# Side-chain swaps in a minibinder against a four helix bundle protein

The target was a four helix bundle protein from Bacteroidota.

Target sequence: MENTGNRIVDISFEFALNVIKFTEMLEDQRIYRLADQLWRSGTSIGANIEEAQCAETRLDFIHKLKIAAKECEETSYWLKICRRHERYPFDESLWQQNEEIKRILSAIIGTSRRRLNNRNRKQ

Starting binder sequence: SSLSESDLRNLIFIIRFPFREVAEDGDMDEDDVEHMSEVFRDFLPDDDDFVDRIIDILREAMNSDDRMENEREIIRLLRDFYNQ

Modelled complex:
Amino acid sequence: MENTGNRIVDISFEFALNVIKFTEMLEDQRIYRLADQLWRSGTSIGANIEEAQCAETRLDFIHKLKIAAKECEETSYWLKICRRHERYPFDESLWQQNEEIKRILSAIIGTSRRRLNNRNRKQ
Amino acid sequence: SSLSESDLRNLIFIIRFPFREVAEDGDMDEDDVEHMSEVFRDFLPDDDDFVDRIIDILREAMNSDDRMENEREIIRLLRDFYNQ
């Protein structure tokens, strides 16, 4: 896989590939509805992060990253179902990767949002 | 060291944002330092002395004419910590 030099872009792309692999395993076990949901949410994280790279404004950048963060929360929900269901497999590595992305997104969004708010207050 | 290679790369990536945002939006302030303190303590919950060193450099950067040197020092400290 090609390394872009942008950390969040690279790890979210790798995560998407790992989600696809895991959902293929779910499909092999005939767990189709969860696989479809997880596939969509898990791959949308990276897609929205890619869109953020094209943002023309700070507000657009924050908006795209917030969408990616919401997809991380949805992905967490589907992975929790895998963890709690008696017959579904659970992938601890995917859980940790999703948590890693959430932590990075939270840090970036927090920095950009604080700066926007501080500028408004100083006016 | 208690810091994984992945988290080293994550922290190096994250720390560039307050320095970049300062250049575009004015001086780094106490809110920025507090936010970064929370981020670093989340990544390094058992290493308060090391995190305190990082936070001291961020506070120096608030009043520095050469913020790029402060950023480079933090990155060097992170790499050294990882290699221990």
């Amino acid at each position: 896989m090609e390394n872009t030099g942008n950390r969040i872009v690279d790890i979210s792309f790798e995560f998407a590939l790992n989600v696809i692999k895991f959902t293929e395993m779910l499909e092999d076990q005939r767990i189709y509805r969860l696989a479809d949901q997880l596939w969509r949410s898990g791959t949308s994280i990276g897609a929205n992060i890619e869109e953020a790279q094209c943002a023309e404004t700070r507000l657009d950048f924050i908006h795209k990253l917030k969408i990616a963060a919401k997809e991380c929360e949805e992905t967490s929900y589907w992975l929790k179902i895998c963890r709690r269901h008696e017959r579904y497999p659970f992938d601890e590595s995917l859980w940790q990767q999703n948590e890693e992305i959430k932590r990075i997104l939270s840090a970036i969004i927090g920095t950009s949002r604080r700066r926007l708010n501080n500028r408004n207050r100083k006016q | 060291s208690s810091l994984s290679e992945s988290d080293l790369r994550n922290l190096i990536f994250i720390i560039r944002f307050p320095f970049r945002e300062v250049a575009e939006d004015g001086d780094m302030d106490e809110d920025d330092v507090e936010h970064m303190s929370e981020v670093f303590r989340d990544f390094l919950p058992d290493d308060d002395d090391f995190v305190d060193r990082i936070i001291d450099i961020l506070r120096e950067a608030m009043n520095s004419d050469d913020r790029m040197e402060n950023e480079r020092e933090i990155i060097r400290l992170l790499r050294d910590f990882y290699n221990q």

Every structure and outcome below came from computational prediction, not from a laboratory measurement.

## p.Glu21Asp

The first variant examined p.Glu21Asp, and predicted binding was essentially unaffected. Glu21, on the binder's first helix, had hydrogen-bonded to target Ser112 and, through its backbone, to target Arg115. The shorter aspartate gave up these bonds but formed a salt bridge, a pairing of opposite charges, with target Arg58. The trade appeared roughly even, and the starting design stayed in place.

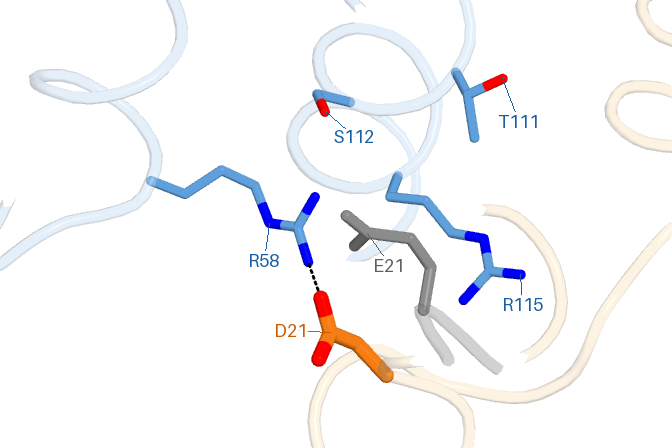
The p.Glu21Asp swap, with the old side chain gray, the new one orange, and target Arg58, Thr111, Ser112 and Arg115 blue. These views use one predicted model apiece and draw its polar contacts as dashes; the text goes by what most predictions agree on, which may be fewer bonds.

## p.Asn10Glu

Modeling suggested that, upon p.Asn10Glu, the binder lost a great deal of affinity. Asn10, also on the first helix, had hydrogen-bonded to target Arg7 and Glu100 while resting against target Glu100 and Ile104. The variant could not be placed reliably on the target, so there were no new contacts to read. Glutamate is longer than asparagine and may have pushed a negative charge too far toward target Glu100. The swap was dropped.

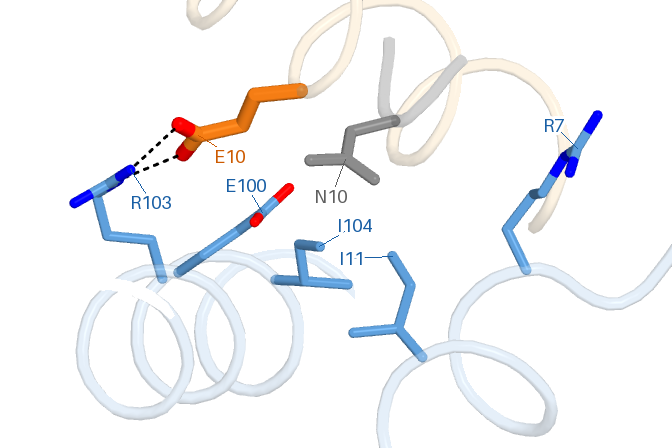
The p.Asn10Glu swap with target Arg7, Glu100, Arg103 and Ile104.

## p.Asn10Asp

The thing to know about p.Asn10Asp was that it strengthened the predicted interaction. Aspartate is nearly the same size as asparagine, and it kept the packing against target Glu100 and Ile104 while exchanging the hydrogen bonds for a salt bridge to target Arg7. Its charge lay near target Glu100, although a similar unfavorable approach by binder Asp7 disappeared.

Since aspartate and glutamate carry the same charge, length probably explained their opposite outcomes. This variant became the best design so far.

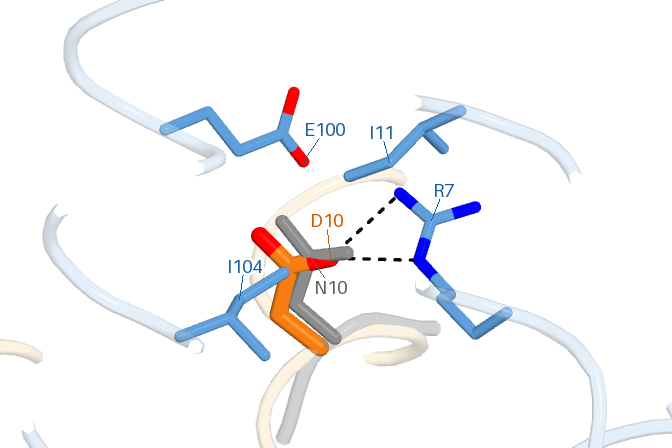
The p.Asn10Asp swap with target Arg7, Ile11, Glu100 and Ile104.

## p.His35Lys

Our model suggested that p.His35Lys severely hindered recognition of the target. His35, on the binder's second helix, had nestled against target Ala107, Gly110, Thr111 and Arg114 and hydrogen-bonded to the backbone of Ala107. With lysine, no dependable arrangement of the complex emerged. Alanine and glycine leave a helix's backbone exposed, and a flat ring probably suited that shallow patch better than a flexible, charged chain. The binder kept His35.

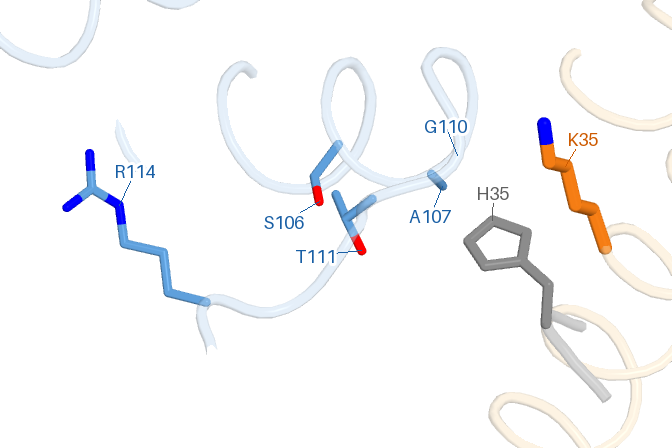
The p.His35Lys swap with target Ala107, Gly110, Thr111 and Arg114.

## p.Asp29Thr

Here p.Asp29Thr was examined, and predicted binding was enhanced. Asp29, in a binder loop, had hydrogen-bonded to target Asn118, whereas threonine only grazed target Arg115 and Asn118.

Elsewhere, binder Gly26 replaced Pro18 in making a backbone hydrogen bond to target Arg115, Pro18 settled against target Thr111, and binder Glu38 lost a salt bridge to target Arg114. Threonine's own contacts did not explain the gain, which may have reflected this wider adjustment. The swap was carried forward with p.Asn10Asp.

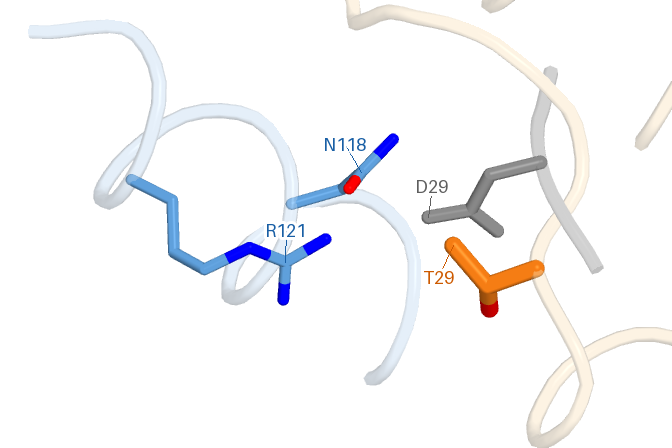
The p.Asp29Thr swap with target Asn118 and Arg121.

## p.Arg9Glu/p.Glu21Gln

Modeling suggested that, upon p.Arg9Glu/p.Glu21Gln, the binder lost affinity. On its first helix, Glu9 turned a like-charge encounter with target Arg7 into a salt bridge. Binder Glu21 had no lasting contact at this stage, while Gln21 hydrogen-bonded to target Ser112 and leaned on target Arg115.

Among other shifts, binder Phe17 left target Thr111 and binder Gly26 lost its bond to target Arg115, but new polar contacts also formed. The contacts thus gave no clear reason for the decline, and neither swap was kept.

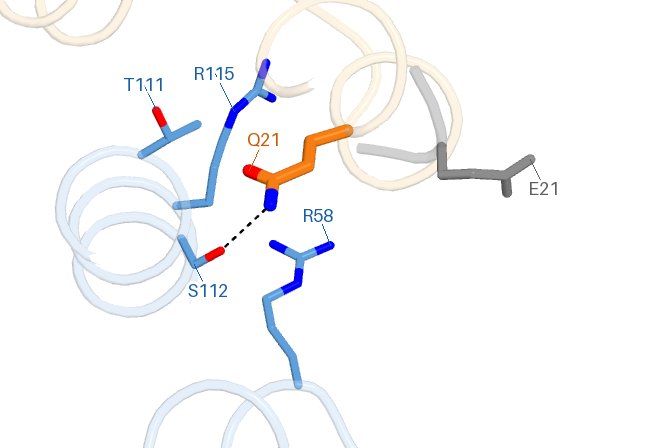
The p.Glu21Gln swap with target Arg58, Thr111, Ser112 and Arg115.

## p.Pro18Phe/p.Asp46Asn

The thing to know about p.Pro18Phe/p.Asp46Asn was that it greatly strengthened the modeled interaction. Yet binder Phe18 merely brushed target Thr111, where proline had packed, and loop position 46 had no persistent contact before or after.

The new contacts lay elsewhere: binder Glu21 met target Thr111, and binder Glu24 and Asp27 formed salt bridges to target Arg58 and Lys122, respectively. Meanwhile, binder Asp25 lost its bridge to target Arg58, and binder Gly26 its bond to target Arg115. Proline disrupts helical hydrogen bonding, so its removal may have let the first helix sit better, but neither swap was tested alone. Both entered the best design so far.

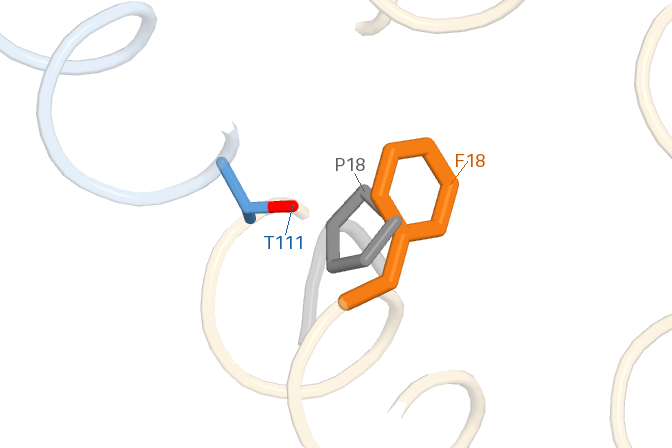
The p.Pro18Phe swap with target Thr111.

## p.Phe17Asp/p.Glu21Asn

Our model suggested that p.Phe17Asp/p.Glu21Asn had little effect on recognition. Phe17, on the binder's first helix, had covered target Phe61, Ile108 and Thr111, of which aspartate reached only Ile108. Binder Asn21 still lay against target Thr111 and Arg115, but lost the bond to target Ser112 and held target Arg58 by a hydrogen bond instead of a salt bridge. The contacts did not explain why losing an aromatic ring cost so little. The pair was not adopted.

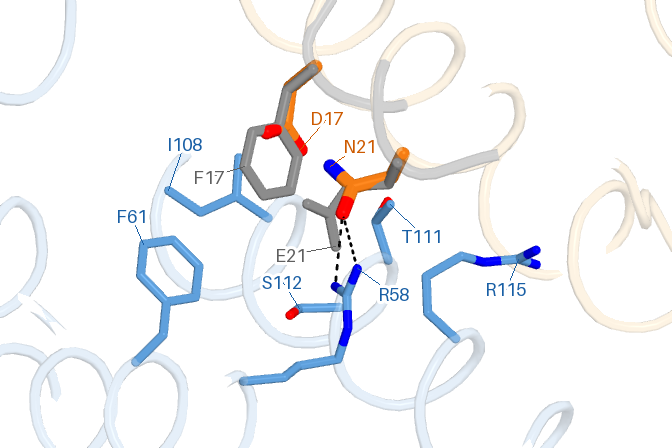
The p.Phe17Asp/p.Glu21Asn swaps with target Arg58, Phe61, Ile108, Thr111, Ser112 and Arg115.

## p.Ser6Asp/p.His35Arg

When p.Ser6Asp/p.His35Arg was examined, predicted binding was diminished. Ser6, on the binder's first helix, had hydrogen-bonded to target Arg7 and Glu100; aspartate formed a salt bridge with the former but brought a like charge near the latter. Binder Arg35 lost histidine's packing and bonds to the target backbone, and sat near the similarly positive target Arg114. The earlier lysine result made position 35 the likelier cause, without proving it. Both swaps were set aside.

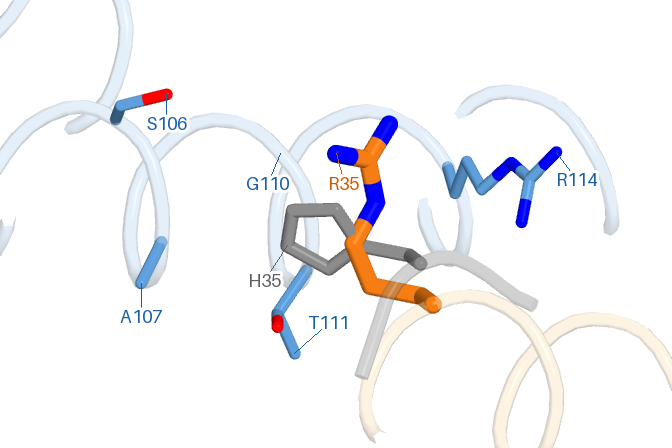
The p.His35Arg swap with target Ala107, Gly110, Thr111 and Arg114.

## p.Phe43Tyr

Modeling suggested that, upon p.Phe43Tyr, the binder retained its affinity. At this second-helix position, either ring rested against target Arg103. Arginine offers both a hydrocarbon stem and a flat head for aromatic packing, and tyrosine's extra hydroxyl apparently added little. The binder kept Phe43.

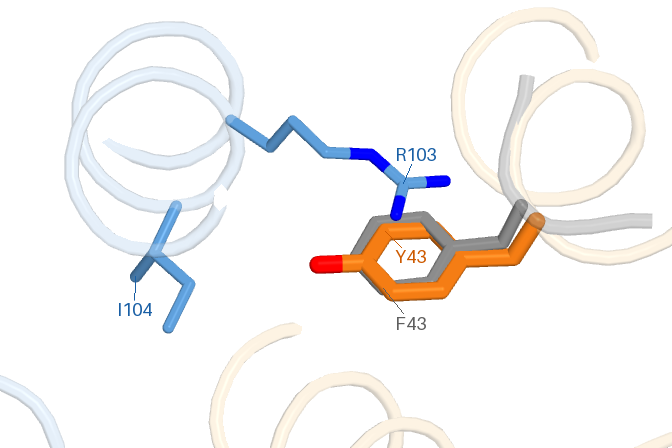
The p.Phe43Tyr swap with target Arg103 and Ile104.

## p.Arg9Glu

The thing to know about p.Arg9Glu alone was that it left the predicted interaction much as it was. Binder Glu9 still lay against target Arg7 and removed the like-charge pairing, but this time formed no salt bridge. That repulsion was probably a small burden to begin with. The swap was not carried forward.

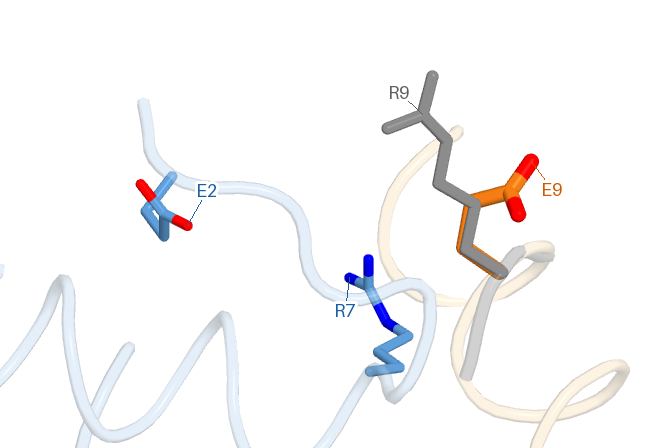
The p.Arg9Glu swap with target Glu2 and Arg7.

## p.Ile14Glu/p.Asp25Tyr

Our model suggested that p.Ile14Glu/p.Asp25Tyr sharply hindered recognition, and it offered no trustworthy placement for the variant. On the binder's first helix, Ile14 had packed against target Ile104 and Ala107, while Asp25 had lain along target Arg115 in a salt bridge. Burying a charge against nonpolar residues is usually costly, and tyrosine cannot supply aspartate's charge. Either swap or both could have been responsible, and neither was kept.

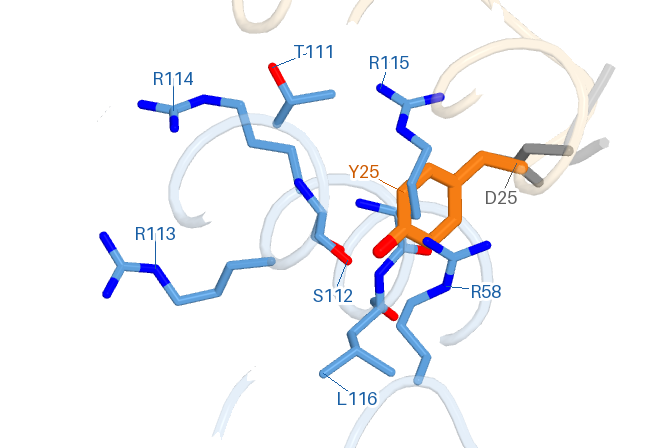
The p.Asp25Tyr swap, laid onto the earlier design's pose, with target Arg58 and Thr111 through Leu116.

## p.Arg79Lys

Here p.Arg79Lys was examined, and computed binding was essentially unaffected. Neither side chain at this position on the binder's fourth helix engaged the target steadily. The swap also preserved the positive charge, so it presumably changed little that the target could sense. The binder kept Arg79.

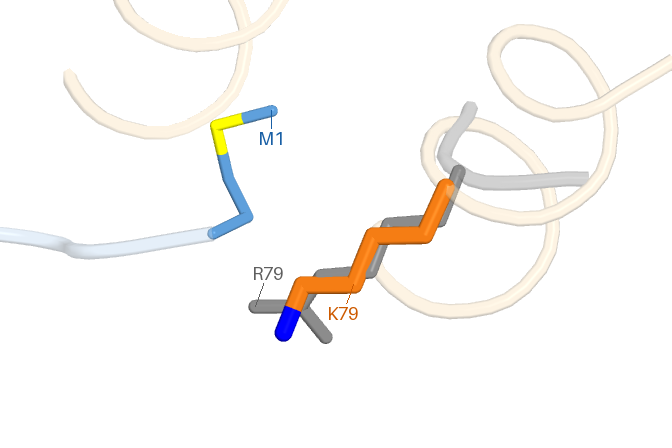
The p.Arg79Lys swap with target Met1.

## p.Arg20Gln/p.Glu21Gln

Modeling suggested that the binder's affinity held steady upon p.Arg20Gln/p.Glu21Gln. Position 20, on its first helix, made no lasting target contact in either form. Binder Gln21 kept the packing against target Thr111 and Arg115, lost the bond to target Ser112, and replaced the salt bridge to target Arg58 with a hydrogen bond. A neutral polar group seemed sufficient here, but the pair was not adopted.

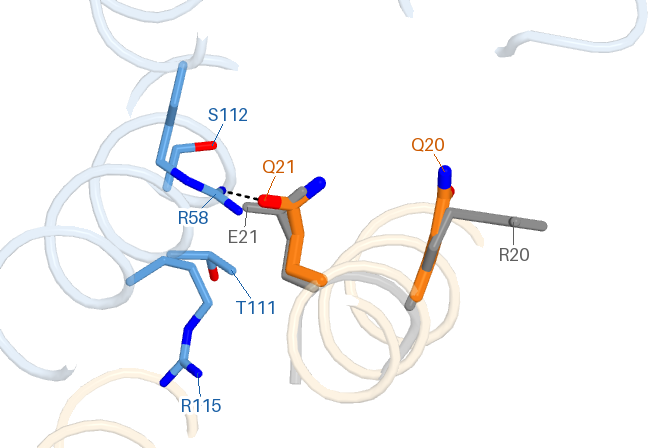
The p.Arg20Gln/p.Glu21Gln swaps with target Arg58, Thr111, Ser112 and Arg115.

## p.Ile12Leu/p.Val39Leu

The thing to know about p.Ile12Leu/p.Val39Leu was that it weakened the predicted interaction. Binder position 12, on the first helix, had no consistent target contact, while position 39, on the second, touched target Ala107 before and after. Binder Asp31 lost its packing and salt bridge with target Arg114, although binder Asp25 gained a bridge to target Arg119. The bulkier Leu39 may have nudged the second helix, but an internal effect of Leu12 was also possible. Both swaps were dropped.

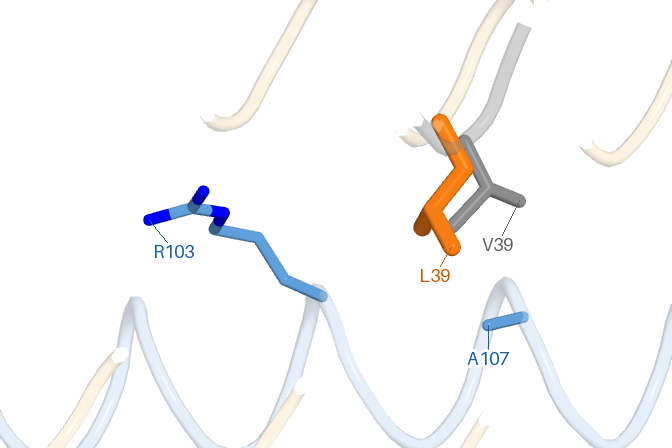
The p.Val39Leu swap with target Arg103 and Ala107.

## p.Ser6Asn

Our model suggested that p.Ser6Asn did not appreciably affect recognition. Binder Ser6 had hydrogen-bonded to target Arg7 and Glu100, which asparagine only skimmed. Those bonds apparently contributed little, perhaps because water could substitute for them. The binder kept Ser6.

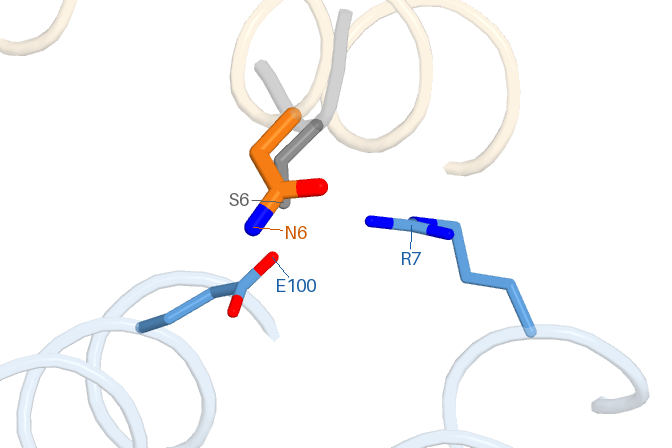
The p.Ser6Asn swap with target Arg7 and Glu100.

## p.Glu21Gln

Here p.Glu21Gln was examined alone, and predicted binding was about the same. Binder Gln21 again hydrogen-bonded to target Arg58 and lay against target Thr111 and Arg115, giving up glutamate's salt bridge and its bond to target Ser112. Binder Asp25 gained salt bridges to target Arg58 and Arg119, so a neighboring acid may have compensated. The swap was not kept.

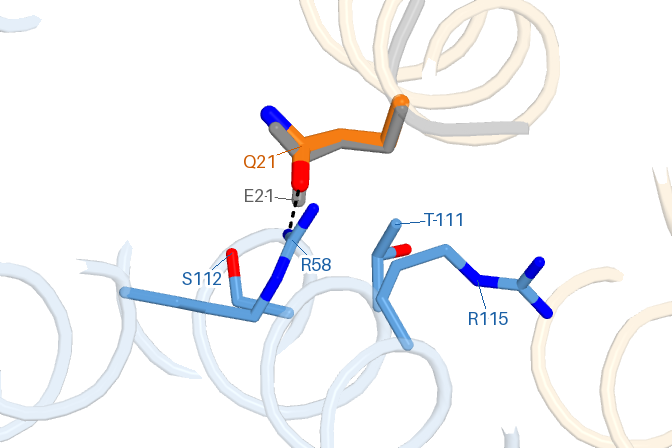
The p.Glu21Gln swap with target Arg58, Thr111, Ser112 and Arg115.

## The overall best design and what the target wanted

The overall best design carried p.Asn10Asp/p.Pro18Phe/p.Asp29Thr/p.Asp46Asn. It was predicted to bind far better than the start, with a confidently modeled interface.

Final binder sequence: SSLSESDLRDLIFIIRFFFREVAEDGDMTEDDVEHMSEVFRDFLPNDDDFVDRIIDILREAMNSDDRMENEREIIRLLRDFYNQ

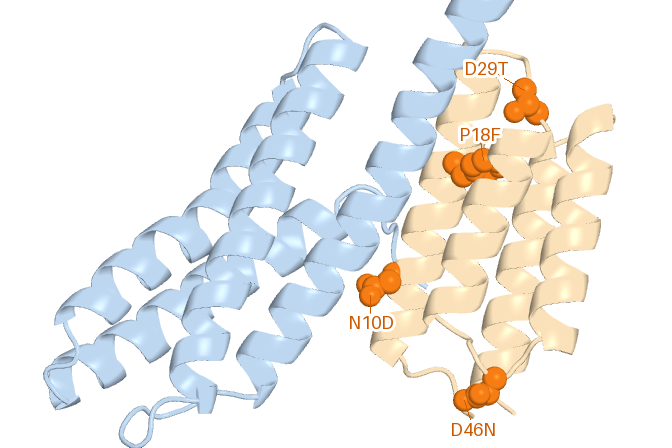
The whole final complex, with the target pale blue, the binder pale orange, and side chains that differ from the start as orange spheres.

The predictions favored a binder whose first two helices combined nonpolar packing with acids facing the target's arginines. Binder Phe13, Ile14, Phe17 and Val39 covered the surface around target Ile104, Ala107 and Ile108, while binder Glu21, Glu24, Asp25, Asp31, Asp32 and Asp42 paired with target Arg58, Arg103, Arg114 or Arg115.

The clearest predicted preferences were a short acid at binder position 10, beside target Arg7, and histidine at 35, against the target's exposed backbone. Threonine at 29 was also favored, as was phenylalanine at 18 together with asparagine at 46, despite little direct contact. Binder position 21 accepted several acids and amides, 43 took either aromatic ring tried, and even 17 tolerated aspartate alongside Asn21.

The predictions argued against glutamate at binder position 10 and long, positive side chains at 35. They also disfavored Glu14 with Tyr25, Leu12 with Leu39, and Glu9 with Gln21, although the last two swaps were each neutral alone in a later design.